The binder covered a patch of the YrbI-family 3-deoxy-D-manno-octulosonate 8-phosphate phosphatase from Porphyromonadaceae, formed by the enzyme's N-terminal tail and a stretch, mostly loop, much later in the chain. Every structure here was predicted and every outcome inferred from those predictions; nothing was measured.

Target sequence: MSSIPFDLSKIRAFVLDMDGVVSATVSPIGPDGMPMRTVNVKDGYAMQYAVKQGYTLAVISGGASEAMTQRFHQLGAKHVYMRVSDKAAQLDILCQEAGITPDQIAYIGDDIPDIPIMKLVALPCAPADAAPEVKSIATYISLCDGGYGVVRDVIEQTLRANGQWSLSAGFGW

Starting binder, 70 residues: MTREEDRAVLKLLNAIAALLGDHAAIKKLWEMYKNWQKYPSAEDLMRAMVEEFIRFAREGKLATPEQLRQ

Predicted starting complex, target first:
Amino acid sequence: MSSIPFDLSKIRAFVLDMDGVVSATVSPIGPDGMPMRTVNVKDGYAMQYAVKQGYTLAVISGGASEAMTQRFHQLGAKHVYMRVSDKAAQLDILCQEAGITPDQIAYIGDDIPDIPIMKLVALPCAPADAAPEVKSIATYISLCDGGYGVVRDVIEQTLRANGQWSLSAGFGW
Amino acid sequence: MTREEDRAVLKLLNAIAALLGDHAAIKKLWEMYKNWQKYPSAEDLMRAMVEEFIRFAREGKLATPEQLRQ
Repeated sequence: MSSIPFDLSKIRAFVLDMDGVVSATVSPIGPDGMPMRTVNVKDGYAMQYAVKQGYTLAVISGGASEAMTQRFHQLGAKHVYMRVSDKAAQLDILCQEAGITPDQIAYIGDDIPDIPIMKLVALPCAPADAAPEVKSIATYISLCDGGYGVVRDVIEQTLRANGQWSLSAGFGW
Repeated sequence: MTREEDRAVLKLLNAIAALLGDHAAIKKLWEMYKNWQKYPSAEDLMRAMVEEFIRFAREGKLATPEQLRQ
């Protein structure tokens, strides 16, 4: 049993930073001058599975990527916000659009711009390689680095705690 | 704390927290982690966490077999 210090039965949504969380902190620069983001297929399974179980999946990023936006939509994230400068303000918009409240949200963030939104959500989480200031306010810190399993770690633990992580429901992935 | 020490402490913390069935006990371990500067070393912090875990076990705060199957 994973032991996130939170009553996971209250969680209805996973809200994710992109760079340093879904995608690795270090990436090459592509021909268009933008970072080439990474994908973690095990995180992707968990993201899609959470949507299948009725959870809200959202991404709030200060960065931008049309390729990543399309992938997030394909995984079932209906709320993908790019080029966000004020993540706390964006959270209010997300909550209205998705019909959720901050007390239902697990947020994963890794750096200073995440701190305001992490202070608003019920379950602020961080990867192992997050900034020290972020780790000091996180309720849960994963053993996984950003882009290397932190997303699946949080989702899988939540769904297991709620009896929603099933091997039979994974067929057809 | 060095990066290596931080990972060792987090590894211990996650392992022992996963064996507890009491939310307040789990939170206490995470509070000890957040207050790591109060300990002379990472080794002293980890020893203190193990001592707290043993105390919680004696107080009947271990996860039940049913909780562990989740």

The first two helices of this minibinder lay against the patch. Each mutant was made from the baseline, the best design up to that point, and compared with it.

With D6→G and H23→F together, predicted affinity was neither gained nor lost, and the baseline stayed. In helix 1, glycine gave up the salt bridge from D6 to target K135. In helix 2, phenylalanine packed against target F6 and D7, which histidine had only grazed. The effects may have cancelled, or both may have been small.

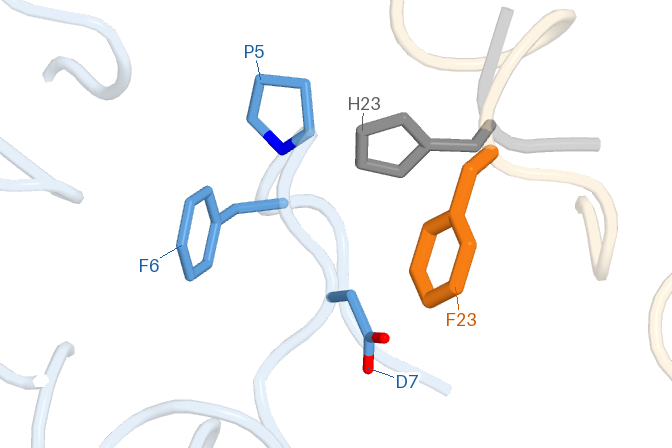
H23→F beside target P5, F6 and D7, with the old side chain gray, the new one orange and target residues blue. Here and below, any dashes link polar atoms that lie close in one sampled model; the text follows the consensus of the predictions, so the two can differ.

For K34→L, in helix 2, the model gave impaired binding, and the mutation was dropped. Lysine had hydrogen-bonded to the backbone of target A138, whereas leucine merely brushed target K135 and S136. Binder R3 also lost its salt bridge to target D145. A backbone carbonyl wants a donor, which leucine's side chain presumably could not replace.

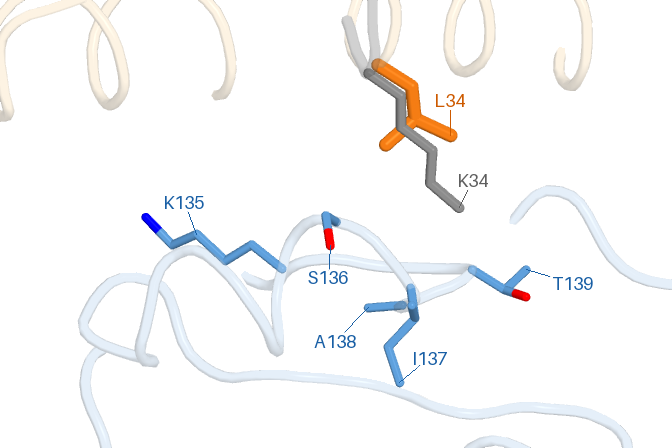
K34→L beside target K135, S136 and A138.

The model suggested that N14→Q, in helix 1, enhanced recognition, and this mutant became the baseline. Asparagine had simply rested on target L143. Glutamine kept that packing, extended it to target S3 and Y140, and hydrogen-bonded to both and to the backbone of target I141. Binder K34 also gained a bond to the target S136 backbone. An amide bridging both parts of the patch was the likely benefit.

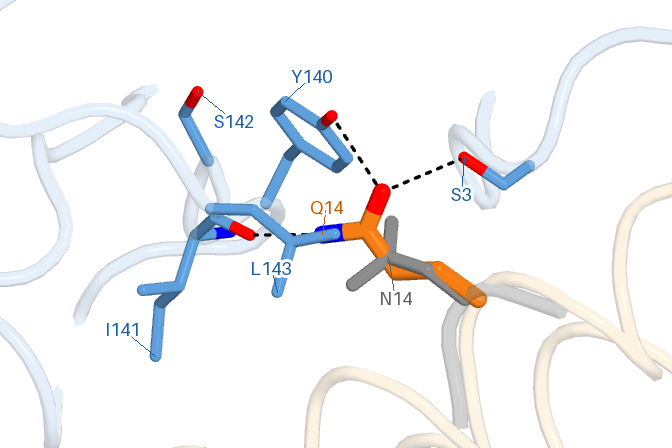
N14→Q among target S3, Y140, I141 and L143.

The Q67→H mutant was predicted to bind about as strongly, and was not kept. Glutamine, in helix 4, had packed on target M1 and shared a backbone hydrogen bond with it; histidine made no lasting contact. That hold on the tip of the tail was apparently worth little.

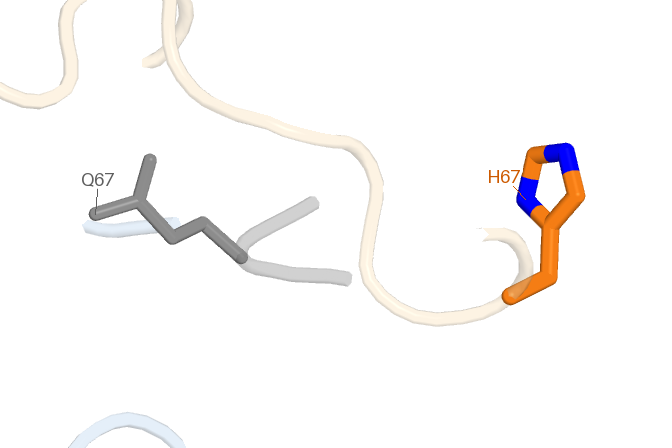
Q67→H, with the old binder laid onto the new pose and no target residue near enough to draw.

A18→P left the modelled hold much as it was, so alanine stayed. At this helix 1 site it had only skimmed target M1, S2 and S3. The proline packed on S3 and made a backbone hydrogen bond with M1, but binder Q14 stopped packing on S3, perhaps offsetting the gain.

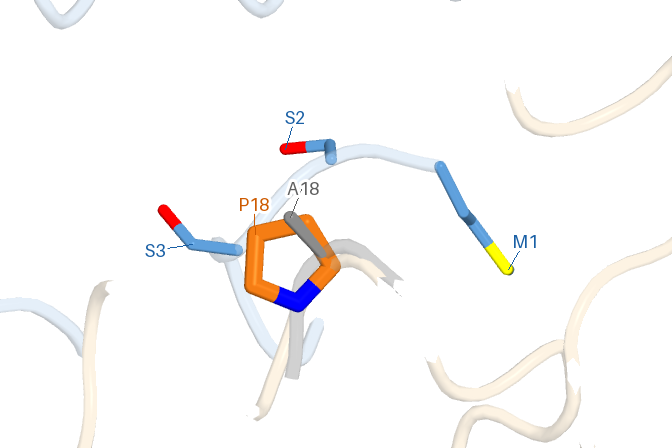
A18→P beside target M1, S2 and S3.

Once R7→F and I26→Y were introduced, the design became a far weaker predicted binder, and both were discarded. The complex could not be placed reliably. In helix 1, R7 had packed on target A128, bonded to the target L143 backbone and paired with target D145; in helix 2, I26 had rested on target P5. Losing the charge or crowding the proline could each have been responsible.

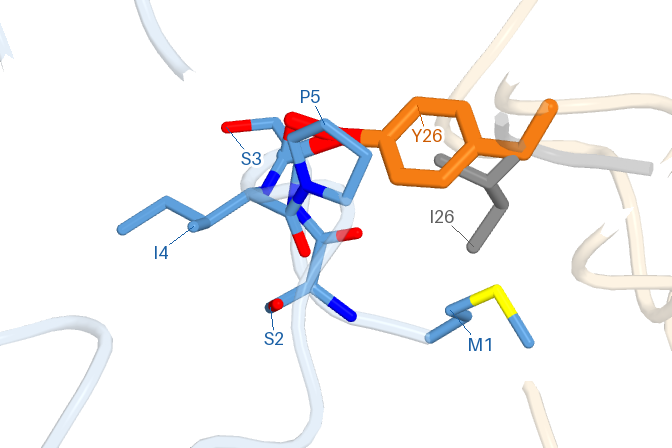
I26→Y beside target S2, S3, I4 and P5.

As a result of L10→E, in helix 1, much of the predicted affinity was lost, and leucine stayed. Glutamate still lay against target I141 and L143, as leucine had, but burying a carboxylate against those hydrocarbon side chains was probably costly. Binder D6 also lost its salt bridge to target K135 and Q14 its packing on target S3, although H23 gained contact with target F6.

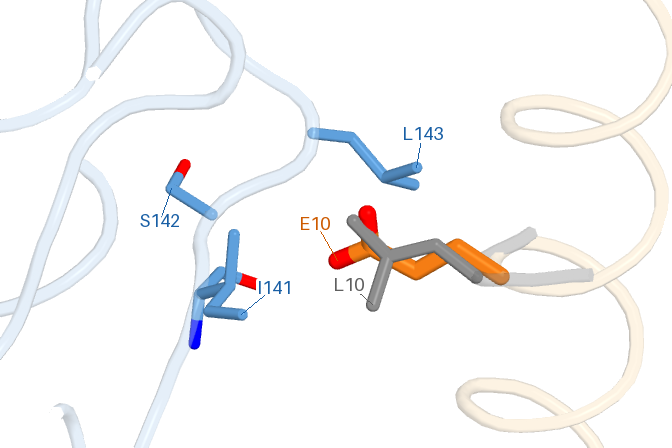
L10→E against target I141, S142 and L143.

The calculation for L68→P showed impaired binding, and it was set aside. Leucine had hardly reached target M1, and proline made no stable contact. Binder Q67 lost its backbone bond to M1, but that loss had been tolerated before, so distortion of helix 4 by proline seemed a likelier cause.

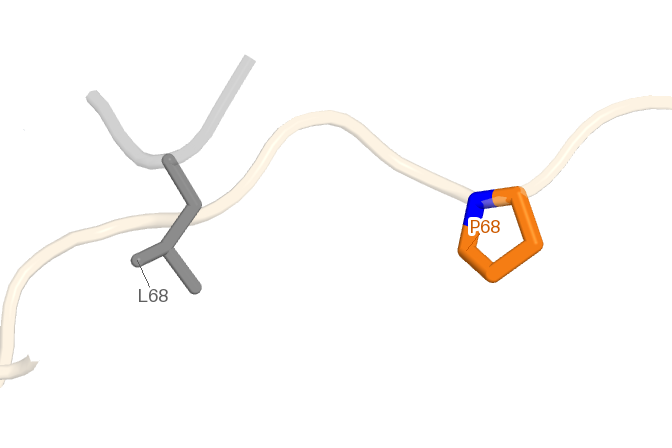
L68→P, with the old binder laid onto the new pose and no target residue within drawing range.

The model indicated that A18→L with H23→W hindered recognition, and neither was kept. Leucine packed on target S2 and S3, where alanine had been marginal, and tryptophan traded histidine's contact with target D7 for M1, P5 and F6. The added packing did not explain the decline, though two larger side chains may have crowded the tail.

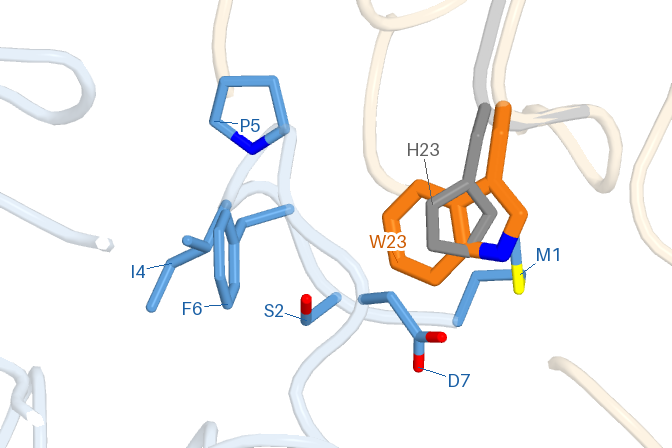
H23→W beside target M1, P5, F6 and D7.

The mutant carrying L10→W and Q70→F was predicted to bind far less strongly, and was rejected. No trustworthy arrangement of the complex emerged. L10 had sat on target I141 and L143, while Q70, at the binder's C-terminus, had only grazed target M1, R160 and A161. An oversized ring at position 10 was the natural suspect, but it was not tested alone.

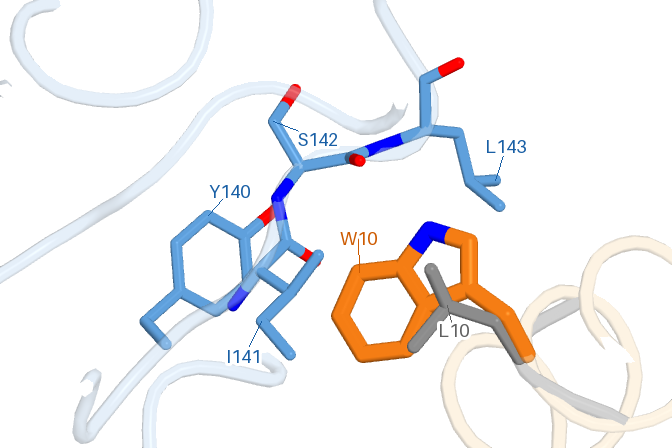
L10→W near target Y140, I141 and L143, with the mutant laid onto the earlier design's pose.

I26→N loosened the predicted hold, so the baseline stood. Asparagine still touched target P5, but a short polar side chain probably covered the proline ring less well than isoleucine. Binder R7 and K34 also lost their bonds to the backbones of target L143 and S136, respectively, while A18 gained packing on target S3.

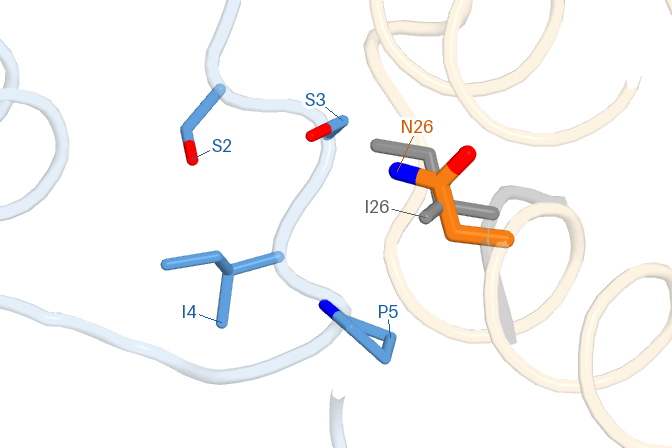
I26→N beside target S2, S3 and P5.

With L10→V and K27→R in place, the design became a much weaker binder in the model, and the pair was dropped. Again the complex could not be modelled with confidence. L10 had packed on target I141 and L143, and K27, in helix 2, on target P5. Valine is shorter than leucine and less comfortable in a helix, although the arginine could not be cleared of blame.

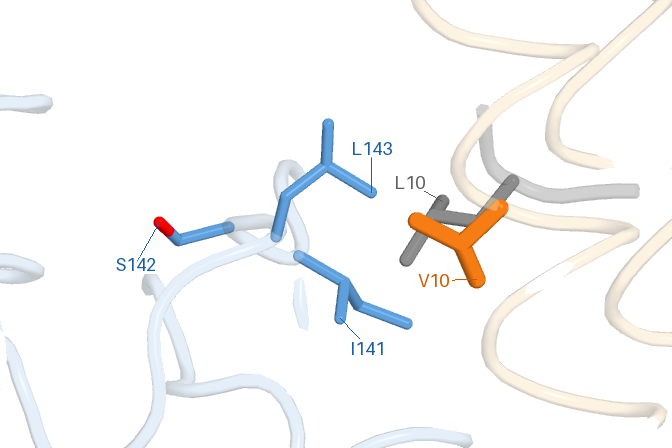
L10→V beside target I141, S142 and L143.

Predicted affinity was gained with I26→K, which became the baseline. Lysine kept isoleucine's packing on target P5 and added a hydrogen bond to the target S2 backbone. Its methylenes probably supplied the cover that asparagine lacked, while its amine reached a polar partner. Binder A18 also settled on target S3, though K34 lost its bond to target S136 and Q67 its bond to target M1.

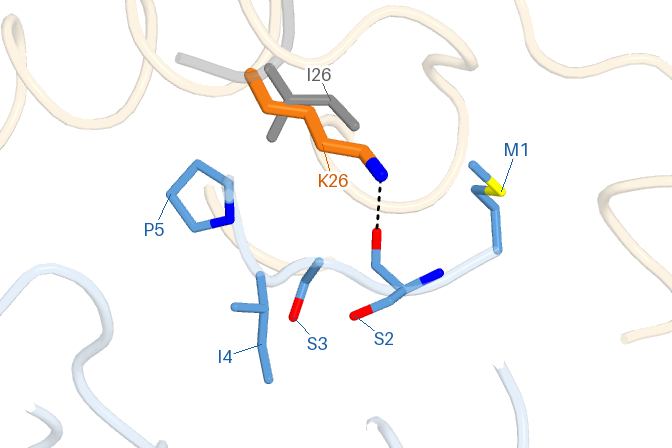
I26→K beside target S2, S3 and P5.

For A18→S with H23→I, the model gave improved binding, and both were carried forward. Their partners were unchanged: target S3 for position 18, and target F6 and D7 for position 23. Binder K34 regained its bond to the target S136 backbone, while R7 lost its bond to that of target L143. Isoleucine may have suited the phenylalanine better, but the contacts neither explained the gain nor assigned it to one mutation.

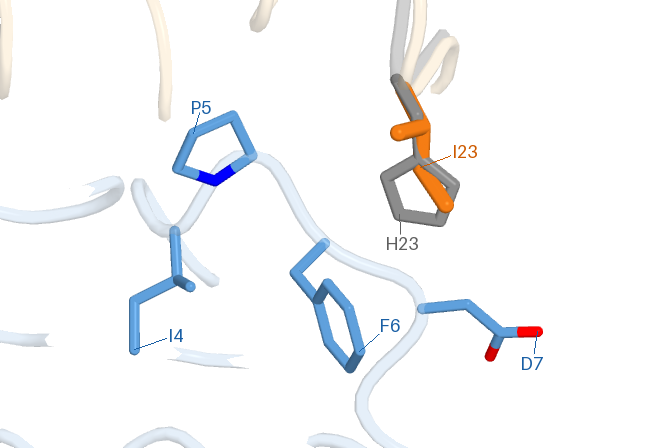
H23→I beside target P5, F6 and D7.

The model suggested that K11→R with W30→F enhanced recognition, and the pair joined the baseline. In helix 1, arginine lay on target L143 as lysine had. In helix 2, phenylalanine kept tryptophan's packing on target P5, Y140 and I141, but gave up a hydrogen bond to the target S3 backbone.

Around them, binder R3 paired with target D145, L10 shifted from target L143 to A128, Q14 also left L143, and K34 lost its bond to target S136. Binder R7 drew near the like charge of target K135. The smaller ring may have let the helices seat better, but neither mutation was isolated.

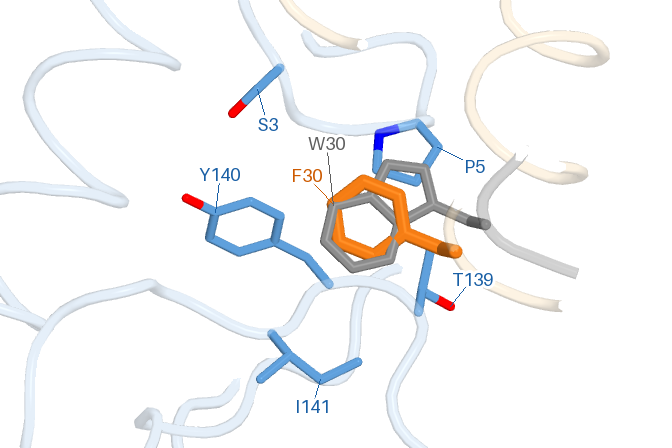
W30→F among target S3, P5, Y140 and I141.

The mutant combining K26→L and F30→L was predicted to bind far less strongly, and was discarded. L26 packed on target S3 and P5 but had no amine for the target S2 backbone. L30 touched only target T139, abandoning P5, Y140 and I141, and binder K34 also came off I141. Vacating that hydrophobic cluster looked the larger injury, though both changes may have contributed.

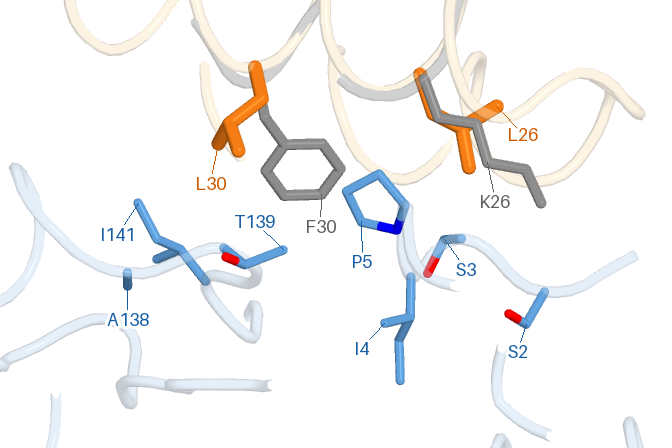
F30→L and K26→L near target S2, P5, T139 and I141.

Q14→N left the predicted hold essentially unchanged, and glutamine was retained. This time asparagine made the same hydrogen bonds to target S3, Y140 and the I141 backbone, packing on S3 instead of Y140. The intervening mutations had perhaps brought the shorter amide within reach, so the bonds seemed to matter more than side-chain length.

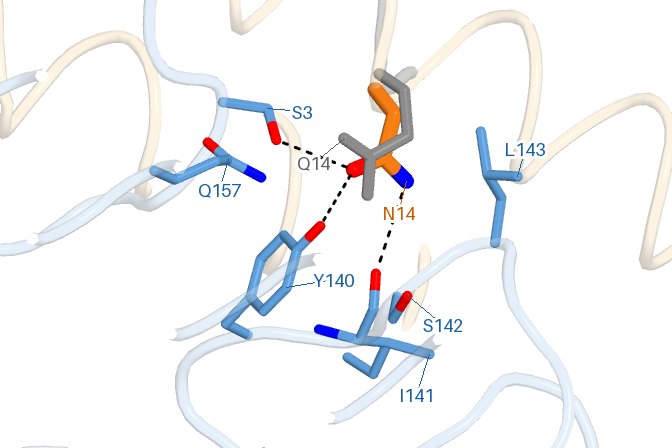
Q14→N among target S3, Y140 and I141.

Once G21→S was introduced, the design was computed to be neither a tighter nor a weaker binder, and glycine stayed. Both residues, in the loop between helices 1 and 2, only brushed target M1, so the hydroxyl apparently had little to offer.

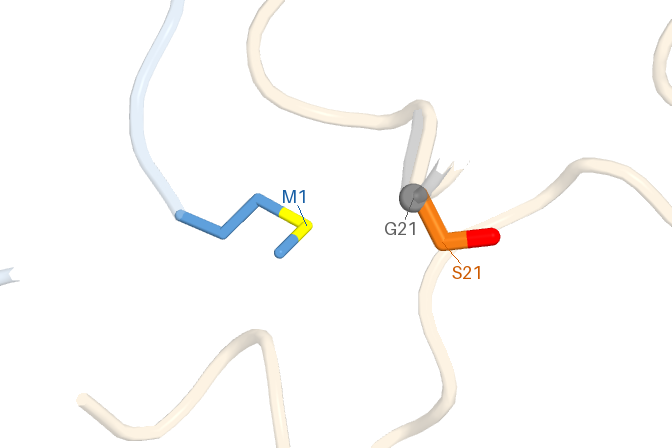
G21→S beside target M1.

The best design overall carried K11→R, N14→Q, A18→S, H23→I, I26→K and W30→F. It was predicted to bind far better than the starting design, with a confidently modelled interface.

Final binder: MTREEDRAVLRLLQAIASLLGDIAAKKKLFEMYKNWQKYPSAEDLMRAMVEEFIRFAREGKLATPEQLRQ

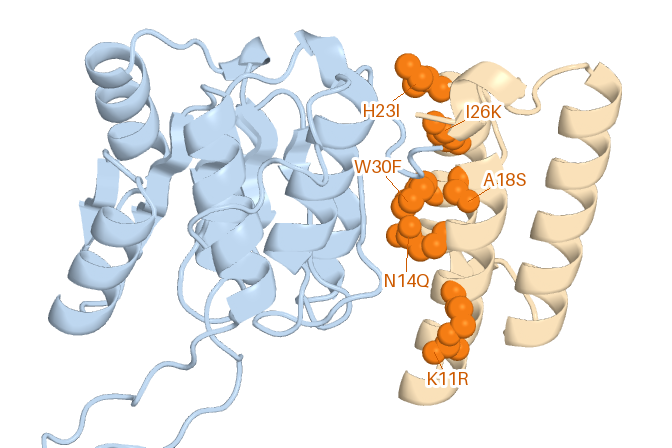
The final complex, with the target pale blue, the binder pale orange and side chains that differ from the start shown as orange spheres.

The predictions favored a hydrophobic center: leucine at binder position 10 against target A128 and I141, and an aromatic ring at 30 across target P5, Y140 and I141. Beside it, they favored an amide at 14 bonding to target S3, Y140 and the I141 backbone, lysine at 26 lying over target P5 and reaching the S2 backbone, and lysine at 34 for the target A138 backbone. Binder R3 and R7 paired with target D145, and D6 with target K135, though that last bridge could be lost in a double mutant without net cost. Serine at 18 and isoleucine at 23 helped as a pair, as did arginine at 11 and phenylalanine at 30, while contacts with target M1 seemed to matter little.

The predictions argued against an acidic residue at 10, a short polar one at 26, leucine at 34 and proline at 68. On the weaker evidence of double mutants, they also discouraged resizing L10, replacing R7, removing the ring at 30, and adding bulk at 18 and 23 together.